# Tuning a helical minibinder against Pseudomonas MobC

An asparagine stands out amid the leucines and alanines of this largely helical site on MobC, a Pseudomonas mobilization protein. All structures and binding effects described here came from computation, with no experimental measurements.

Target: MSDKKAARSQVVAFRVPDEKFAPYEQKLKELGISKSDFFRKLLLERLDQVTIVAPSKDNAKLLFLYNKASNNLNQLAHRVHLAYKSEIVSERLYLKLMNSLAAIHALLLSGVDDADSG

Starting binder: SEGLTPEEKEEEREEAKKRLRAFIGIMKPDSKEAMGKVLDIAKFLKEAGVSKENVDKFESKAEEIKQNFDQMVKEMEEELASI

Backbone model:
Amino acid sequence: MSDKKAARSQVVAFRVPDEKFAPYEQKLKELGISKSDFFRKLLLERLDQVTIVAPSKDNAKLLFLYNKASNNLNQLAHRVHLAYKSEIVSERLYLKLMNSLAAIHALLLSGVDDADSG
Amino acid sequence: SEGLTPEEKEEEREEAKKRLRAFIGIMKPDSKEAMGKVLDIAKFLKEAGVSKENVDKFESKAEEIKQNFDQMVKEMEEELASI
Repeated sequence: MSDKKAARSQVVAFRVPDEKFAPYEQKLKELGISKSDFFRKLLLERLDQVTIVAPSKDNAKLLFLYNKASNNLNQLAHRVHLAYKSEIVSERLYLKLMNSLAAIHALLLSGVDDADSG
Repeated sequence: SEGLTPEEKEEEREEAKKRLRAFIGIMKPDSKEAMGKVLDIAKFLKEAGVSKENVDKFESKAEEIKQNFDQMVKEMEEELASI
């Protein structure tokens, strides 16, 4: 029979990819403490250092601009594809146009990533 | 690749020219509009506090892509003139 008359508590559980956890596993072995003790100490001693960024209207505006640009790119891609199928443009020009559209799409994604990371 | 009369060949040439002209007429303004929206995102990134280094990289790449589109439109216009 265990002595479980301690104050109420919360269970916190999460998963960490093995490759990202490996440095912590080695550290825990060196310190000789449990995972629970380590992360509880880290959480409680560093709580005031955690910054949680709430979604803002600036983030919503960025997503709106991204979606609008992405819709234009999709329409352009469709028109370029139809021009190729109709033999209006050569395969060489078709590939250049499609590669440029893909580059814009990748650029848009990098802009979203940059805004998220600050 | 069938044996076409001179009149049929001229009709095909005129139709090809007409279709290429129509495609350029759509592609040119639509690419400008798309690139304009990409550059508006660059302005937003500046206002949102994204680092100057990352904003400069974004703008530089956006300008490079815009120049590539402008060149491809120019190539299509030259092709149209050669038909």

The 83-residue binder laid two helices along the site, the first passing that asparagine, target Asn72. Changes always refer to binder residues.

## Trial 1: Phe23Tyr + Phe58Val + Met72Thr

In helix 1, Phe23 rested against target Val80, Ala83, Ile88 and Val89. In helix 2, Phe58 touched target Leu107 and Gly111, and Met72 touched Leu93, Lys96 and Leu97. Predicted binding fell sharply. No reliable binding arrangement emerged, leaving the responsible change unclear.

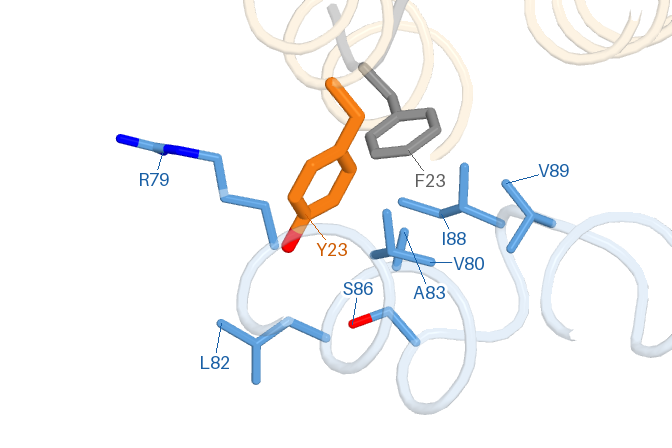
Phe23Tyr near Val80, Ala83, Ile88 and Val89, with the old side chain gray, the new one orange and target residues blue. Throughout, dashed lines are the polar contacts of just the one model drawn; some don't hold up in repeat predictions, and the text doesn't count them.

## Trial 2: Asn54His

Helix 2's Asn54 lay against target Asp114. The variant ranked worse than the start. Histidine added target Gly111, but binder Val50 lost Asp114, so the ring may have crowded this end.

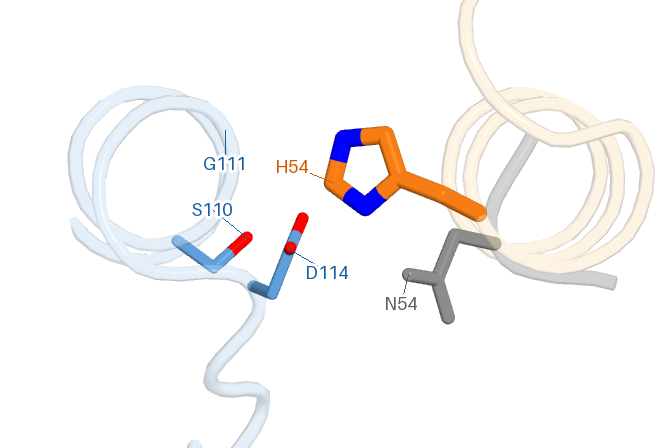
Asn54His beside target Gly111 and Asp114.

## Trial 3: Lys37Leu

Lys37, in helix 1, touched target Lys68 and Ala69 and hydrogen-bonded to Asn72. The change was predicted to boost binding, making this the best design so far. Leucine kept the first two contacts without the hydrogen bond. Removing a positive charge beside target Lys68 probably helped.

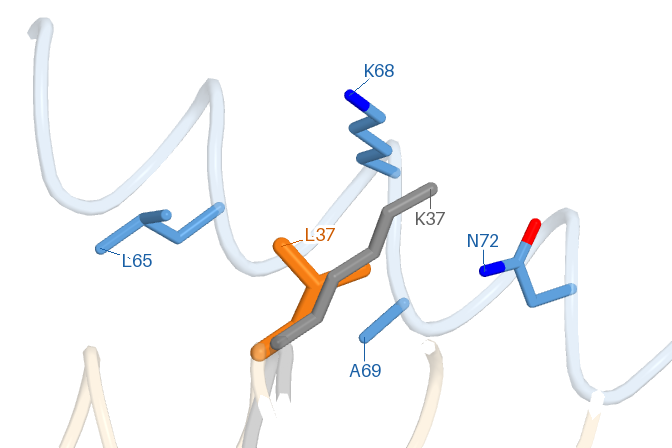
Lys37Leu near target Lys68, Ala69 and Asn72.

## Trial 4: Ile41Val + Asn54Gln + Lys61Leu

Helix 1's Ile41 contacted target Leu62 and Leu65, while helix 2's Asn54 and Lys61 met Asp114 and Leu107, respectively. The result was a predicted loss. Val41 added target Tyr66 and Leu61 kept Leu107, but Gln54 only grazed Asp114, one possible cause.

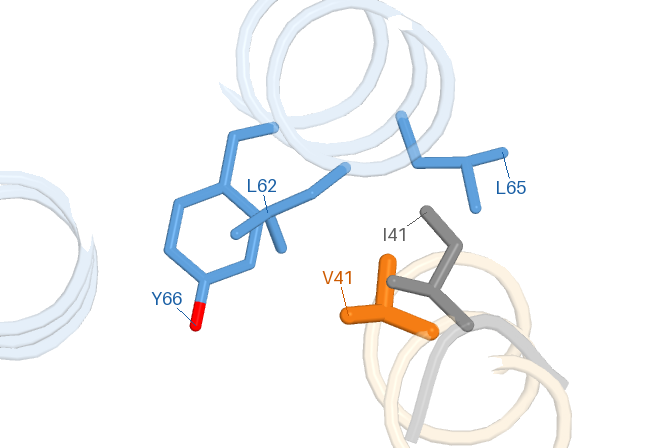
Ile41Val near target Leu62, Leu65 and Tyr66, with the old binder overlaid on the new pose.

## Trial 5: Glu75Arg

Glu75, in helix 2, formed salt bridges with target Arg92 and Lys96. Predicted binding was essentially unchanged, and the change was dropped. Arginine found no stable partner, suggesting that those bridges contributed little.

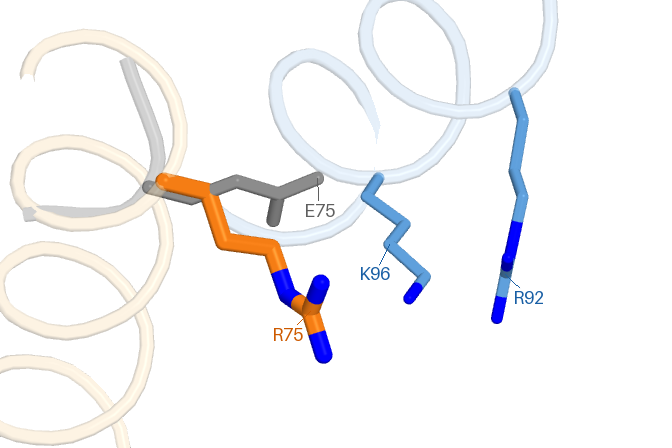
Glu75Arg near target Arg92 and Lys96.

## Trial 6: Glu33Ser + Leu37Met + Ile41Trp

Along helix 1, Glu33 brushed target Lys68 and Asn72, Leu37 touched Lys68 and Ala69, and Ile41 met Leu62 and Leu65. This combination ranked far worse. Trp41 additionally reached target Tyr66, Leu108 and Val112, yet binder Met35 and Asp40 lost contacts. Its bulk may have disturbed neighboring packing, though it was not tested alone.

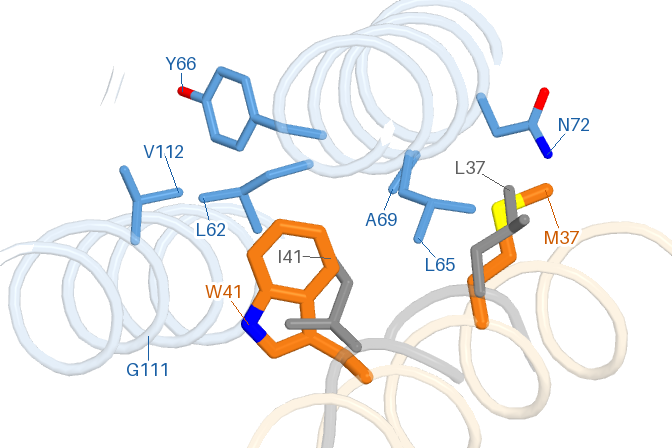
Ile41Trp + Leu37Met near target Leu62, Leu65, Tyr66 and Ala69.

## Trial 7: Val38Ile

Helix 1's Val38 only skimmed target Ile104, Leu107 and Leu108. The change was predicted to diminish binding. Isoleucine settled against Ile104 while binder Met35 lost that contact, apparently displacing existing packing.

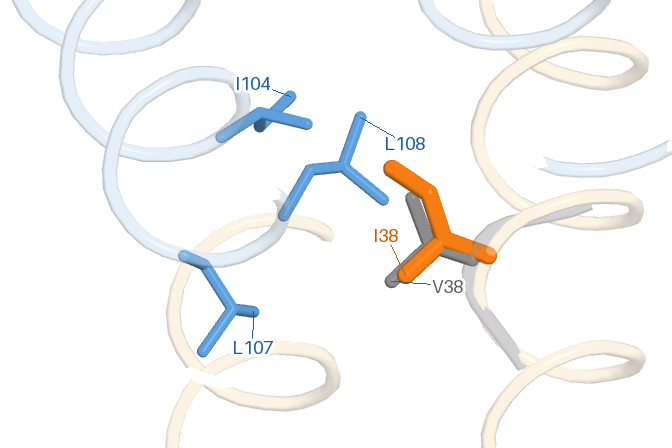
Val38Ile facing target Ile104, Leu107 and Leu108.

## Trial 8: Leu37Asp

Leu37 sat against target Lys68 and Ala69. The variant ranked about level with the best design so far, so leucine stayed. Aspartate formed a salt bridge with Lys68 and a hydrogen bond to Asn72. Two such different residues doing equally well suggested that shedding lysine's charge mattered most.

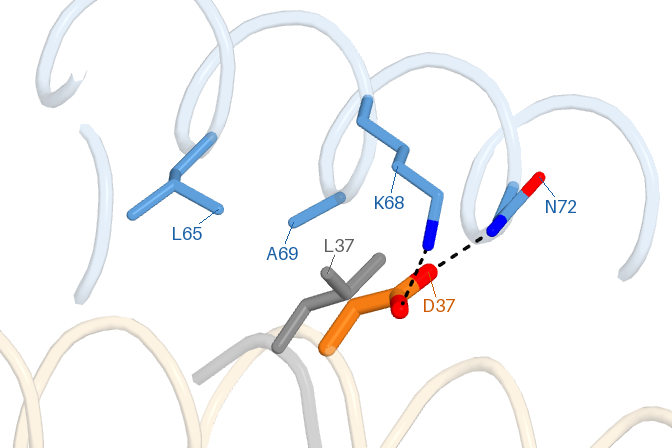
Leu37Asp near target Lys68, Ala69 and Asn72.

## Trial 9: Glu33Arg + Leu37Glu + Asn54Leu

Glu33 lightly touched target Lys68 and Asn72, Leu37 met Lys68 and Ala69, and Asn54 met Asp114. Predicted binding was reduced. Glu37 hydrogen-bonded to Asn72, but Arg33 and Leu54 made only glancing contacts. The binder also shifted, separating its Phe23 from target Val80 and obscuring individual effects.

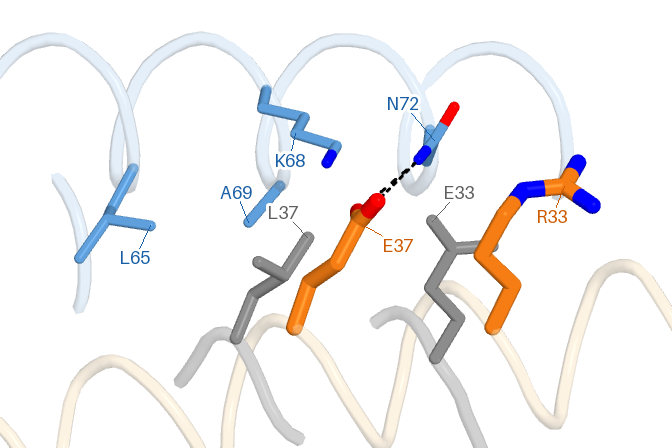
Leu37Glu + Glu33Arg near target Lys68, Ala69 and Asn72.

## Trial 10: Phe23Trp

Phe23 nestled among target Val80, Ala83, Ile88, Val89 and Leu97. A large predicted loss followed. Tryptophan left Val80, Val89 and Leu97 for Arg79 and Leu82, probably because its larger ring did not fit the hydrophobic pocket.

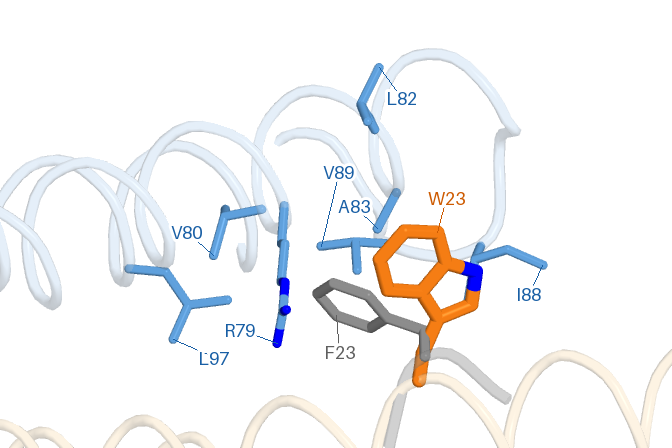
Phe23Trp among target Arg79, Val80, Leu82, Val89 and Leu97.

## Trial 11: Ala34Arg + Leu37His + Phe58Tyr

Helix 1's Ala34 scarcely reached target Asn72, Leu73 and Leu76. Leu37 contacted target Lys68 and Ala69, and Phe58 covered Leu107 and Gly111. Together the changes ranked far worse. Arg34 and His37 both hydrogen-bonded to Asn72, but Arg34 approached the like-charged target Arg79, and Tyr58 lost Gly111. Either could have contributed.

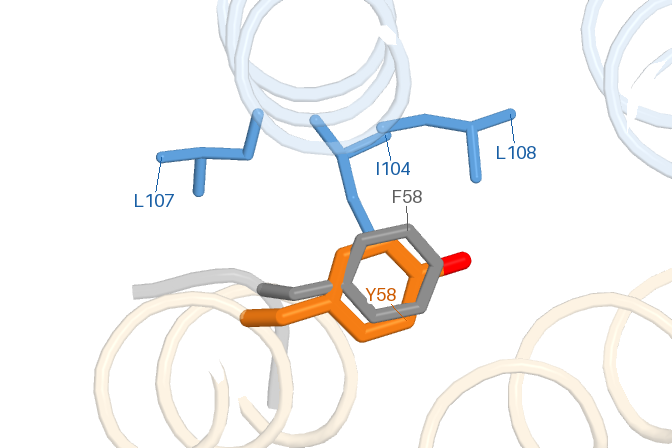
Phe58Tyr near target Ile104, Leu107 and Leu108, with the old binder overlaid on the new pose.

## Trial 12: Leu20Val

Leu20, in helix 1, leaned on Ile88 in a target loop. Predicted binding dropped steeply. The shorter valine hardly reached Ile88. Its weaker helix preference may also have mattered, since one contact seems little to explain so much.

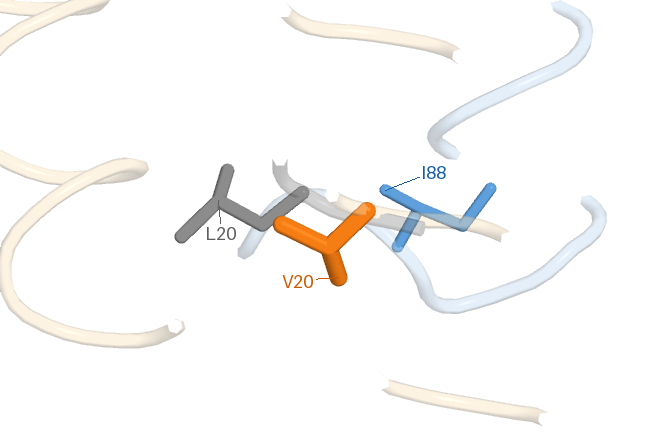
Leu20Val beside target Ile88.

## Trial 13: Ala34Ile

Ala34 made only faint contact with target Asn72, Leu73 and Leu76. The change brought a large predicted gain and joined Leu37 in the best design so far. Isoleucine pressed against all three and reached target Ile104, while binder Glu33 gained a hydrogen bond to Asn72. It likely filled a mostly hydrophobic hollow that alanine had left empty.

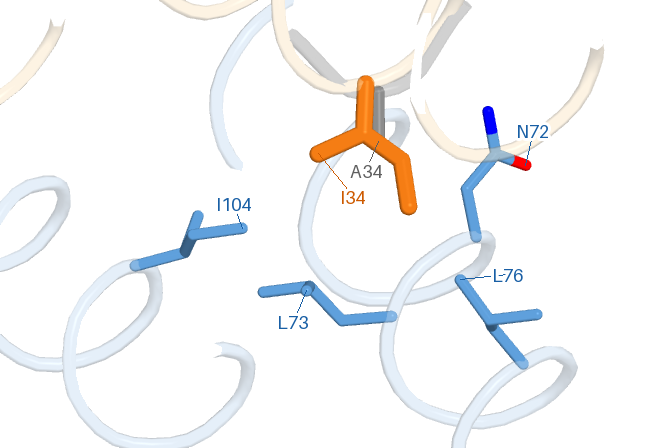
Ala34Ile among target Asn72, Leu73, Leu76 and Ile104.

## Trial 14: Leu20Asp

Leu20 still rested on target Ile88. This variant ranked worse. Aspartate hydrogen-bonded to target Ser90 and touched Leu93, but apparently these did not replace the nonpolar contact with Ile88, which valine had also weakened.

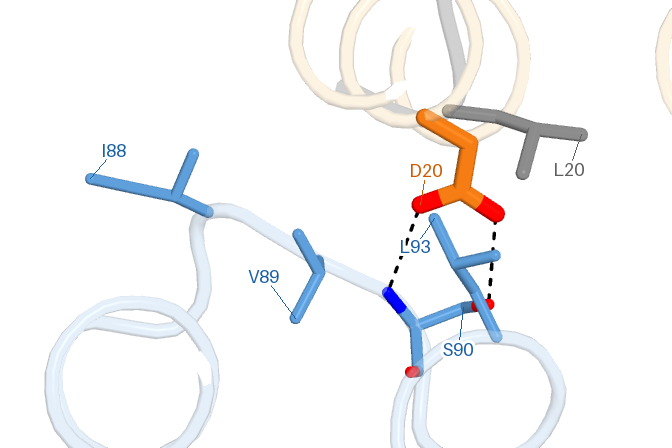
Leu20Asp near target Ile88, Ser90 and Leu93, with the old binder overlaid on the new pose.

## Trial 15: Phe58Glu + Ile65His + Met72Val

Along helix 2, Phe58 touched target Leu107 and Gly111, Ile65 touched Ala103 and Ile104, and Met72 touched Leu93, Lys96 and Leu97. Predicted binding was greatly reduced. Glu58 hydrogen-bonded to target Ser110 but sat near negatively charged Asp114, His65 lost Ile104, and Val72 lost Leu93. Repulsion and thinner packing plausibly combined.

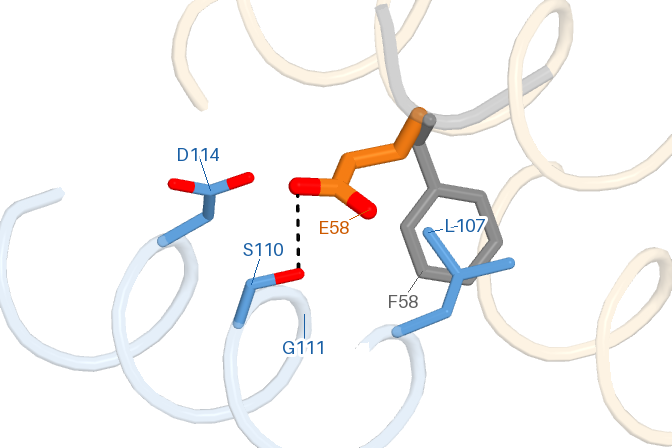
Phe58Glu near target Leu107, Ser110, Gly111 and Asp114.

## Trial 16: Ile41Val + Phe44Tyr + Met72Ile

Ile41 contacted target Leu62 and Leu65, nearby Phe44 lay on Asp58, Lys61 and Leu62, and Met72 met Leu93, Lys96 and Leu97. Predicted binding improved, and all three changes were kept. Tyr44 retained its packing and added a hydrogen bond to the target Asp58 backbone. Val41 kept both leucines, while Ile72 gave up Leu93. The new bond may have helped, but no variant isolated it.

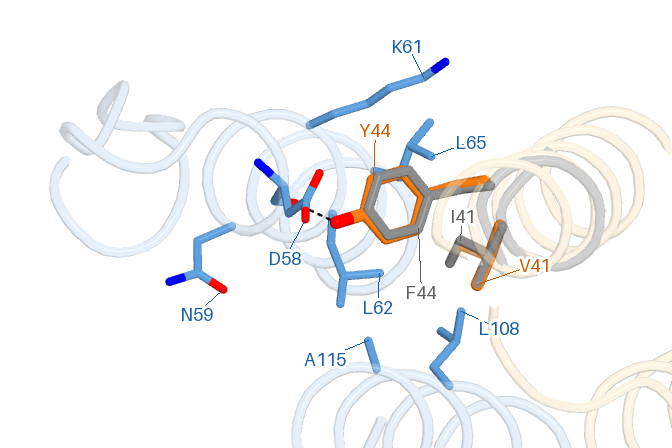
Phe44Tyr + Ile41Val near target Asp58, Lys61, Leu62 and Leu65.

## What this target wants from a binder

The best design overall carried Ala34Ile + Lys37Leu + Ile41Val + Phe44Tyr + Met72Ile and ranked far better than the start, with a confidently predicted interface.

Final binder: SEGLTPEEKEEEREEAKKRLRAFIGIMKPDSKEIMGLVLDVAKYLKEAGVSKENVDKFESKAEEIKQNFDQIVKEMEEELASI

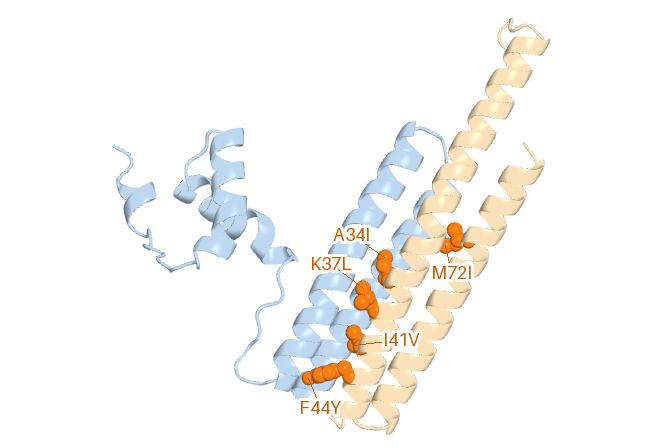
The final complex, with the target pale blue, the binder pale orange and side chains that differ from the start as orange spheres.

The predictions favored well-fitted hydrophobic side chains on binder helix 1: isoleucine at 34 against target Leu73, Leu76 and Ile104, phenylalanine at 23 in the Val80 pocket, and leucine at 20 against Ile88. Position 37, beside target Lys68, accepted leucine or aspartate in place of lysine. Val41, Tyr44 and Ile72 were favored as a set.

On binder helix 2, Phe58, Ile65 and Phe69 covered the target strip from Leu101 to Gly111. They appeared worth keeping, although 58 and 65 were changed only in combinations and 69 never. The salt bridges from binder Glu75 seemed dispensable.

The predictions argued against extra bulk at binder positions 23, 38 and 54, and against shortening Leu20. Combinations placing tryptophan at 41, or like charges near target Arg79 or Asp114, also fared poorly.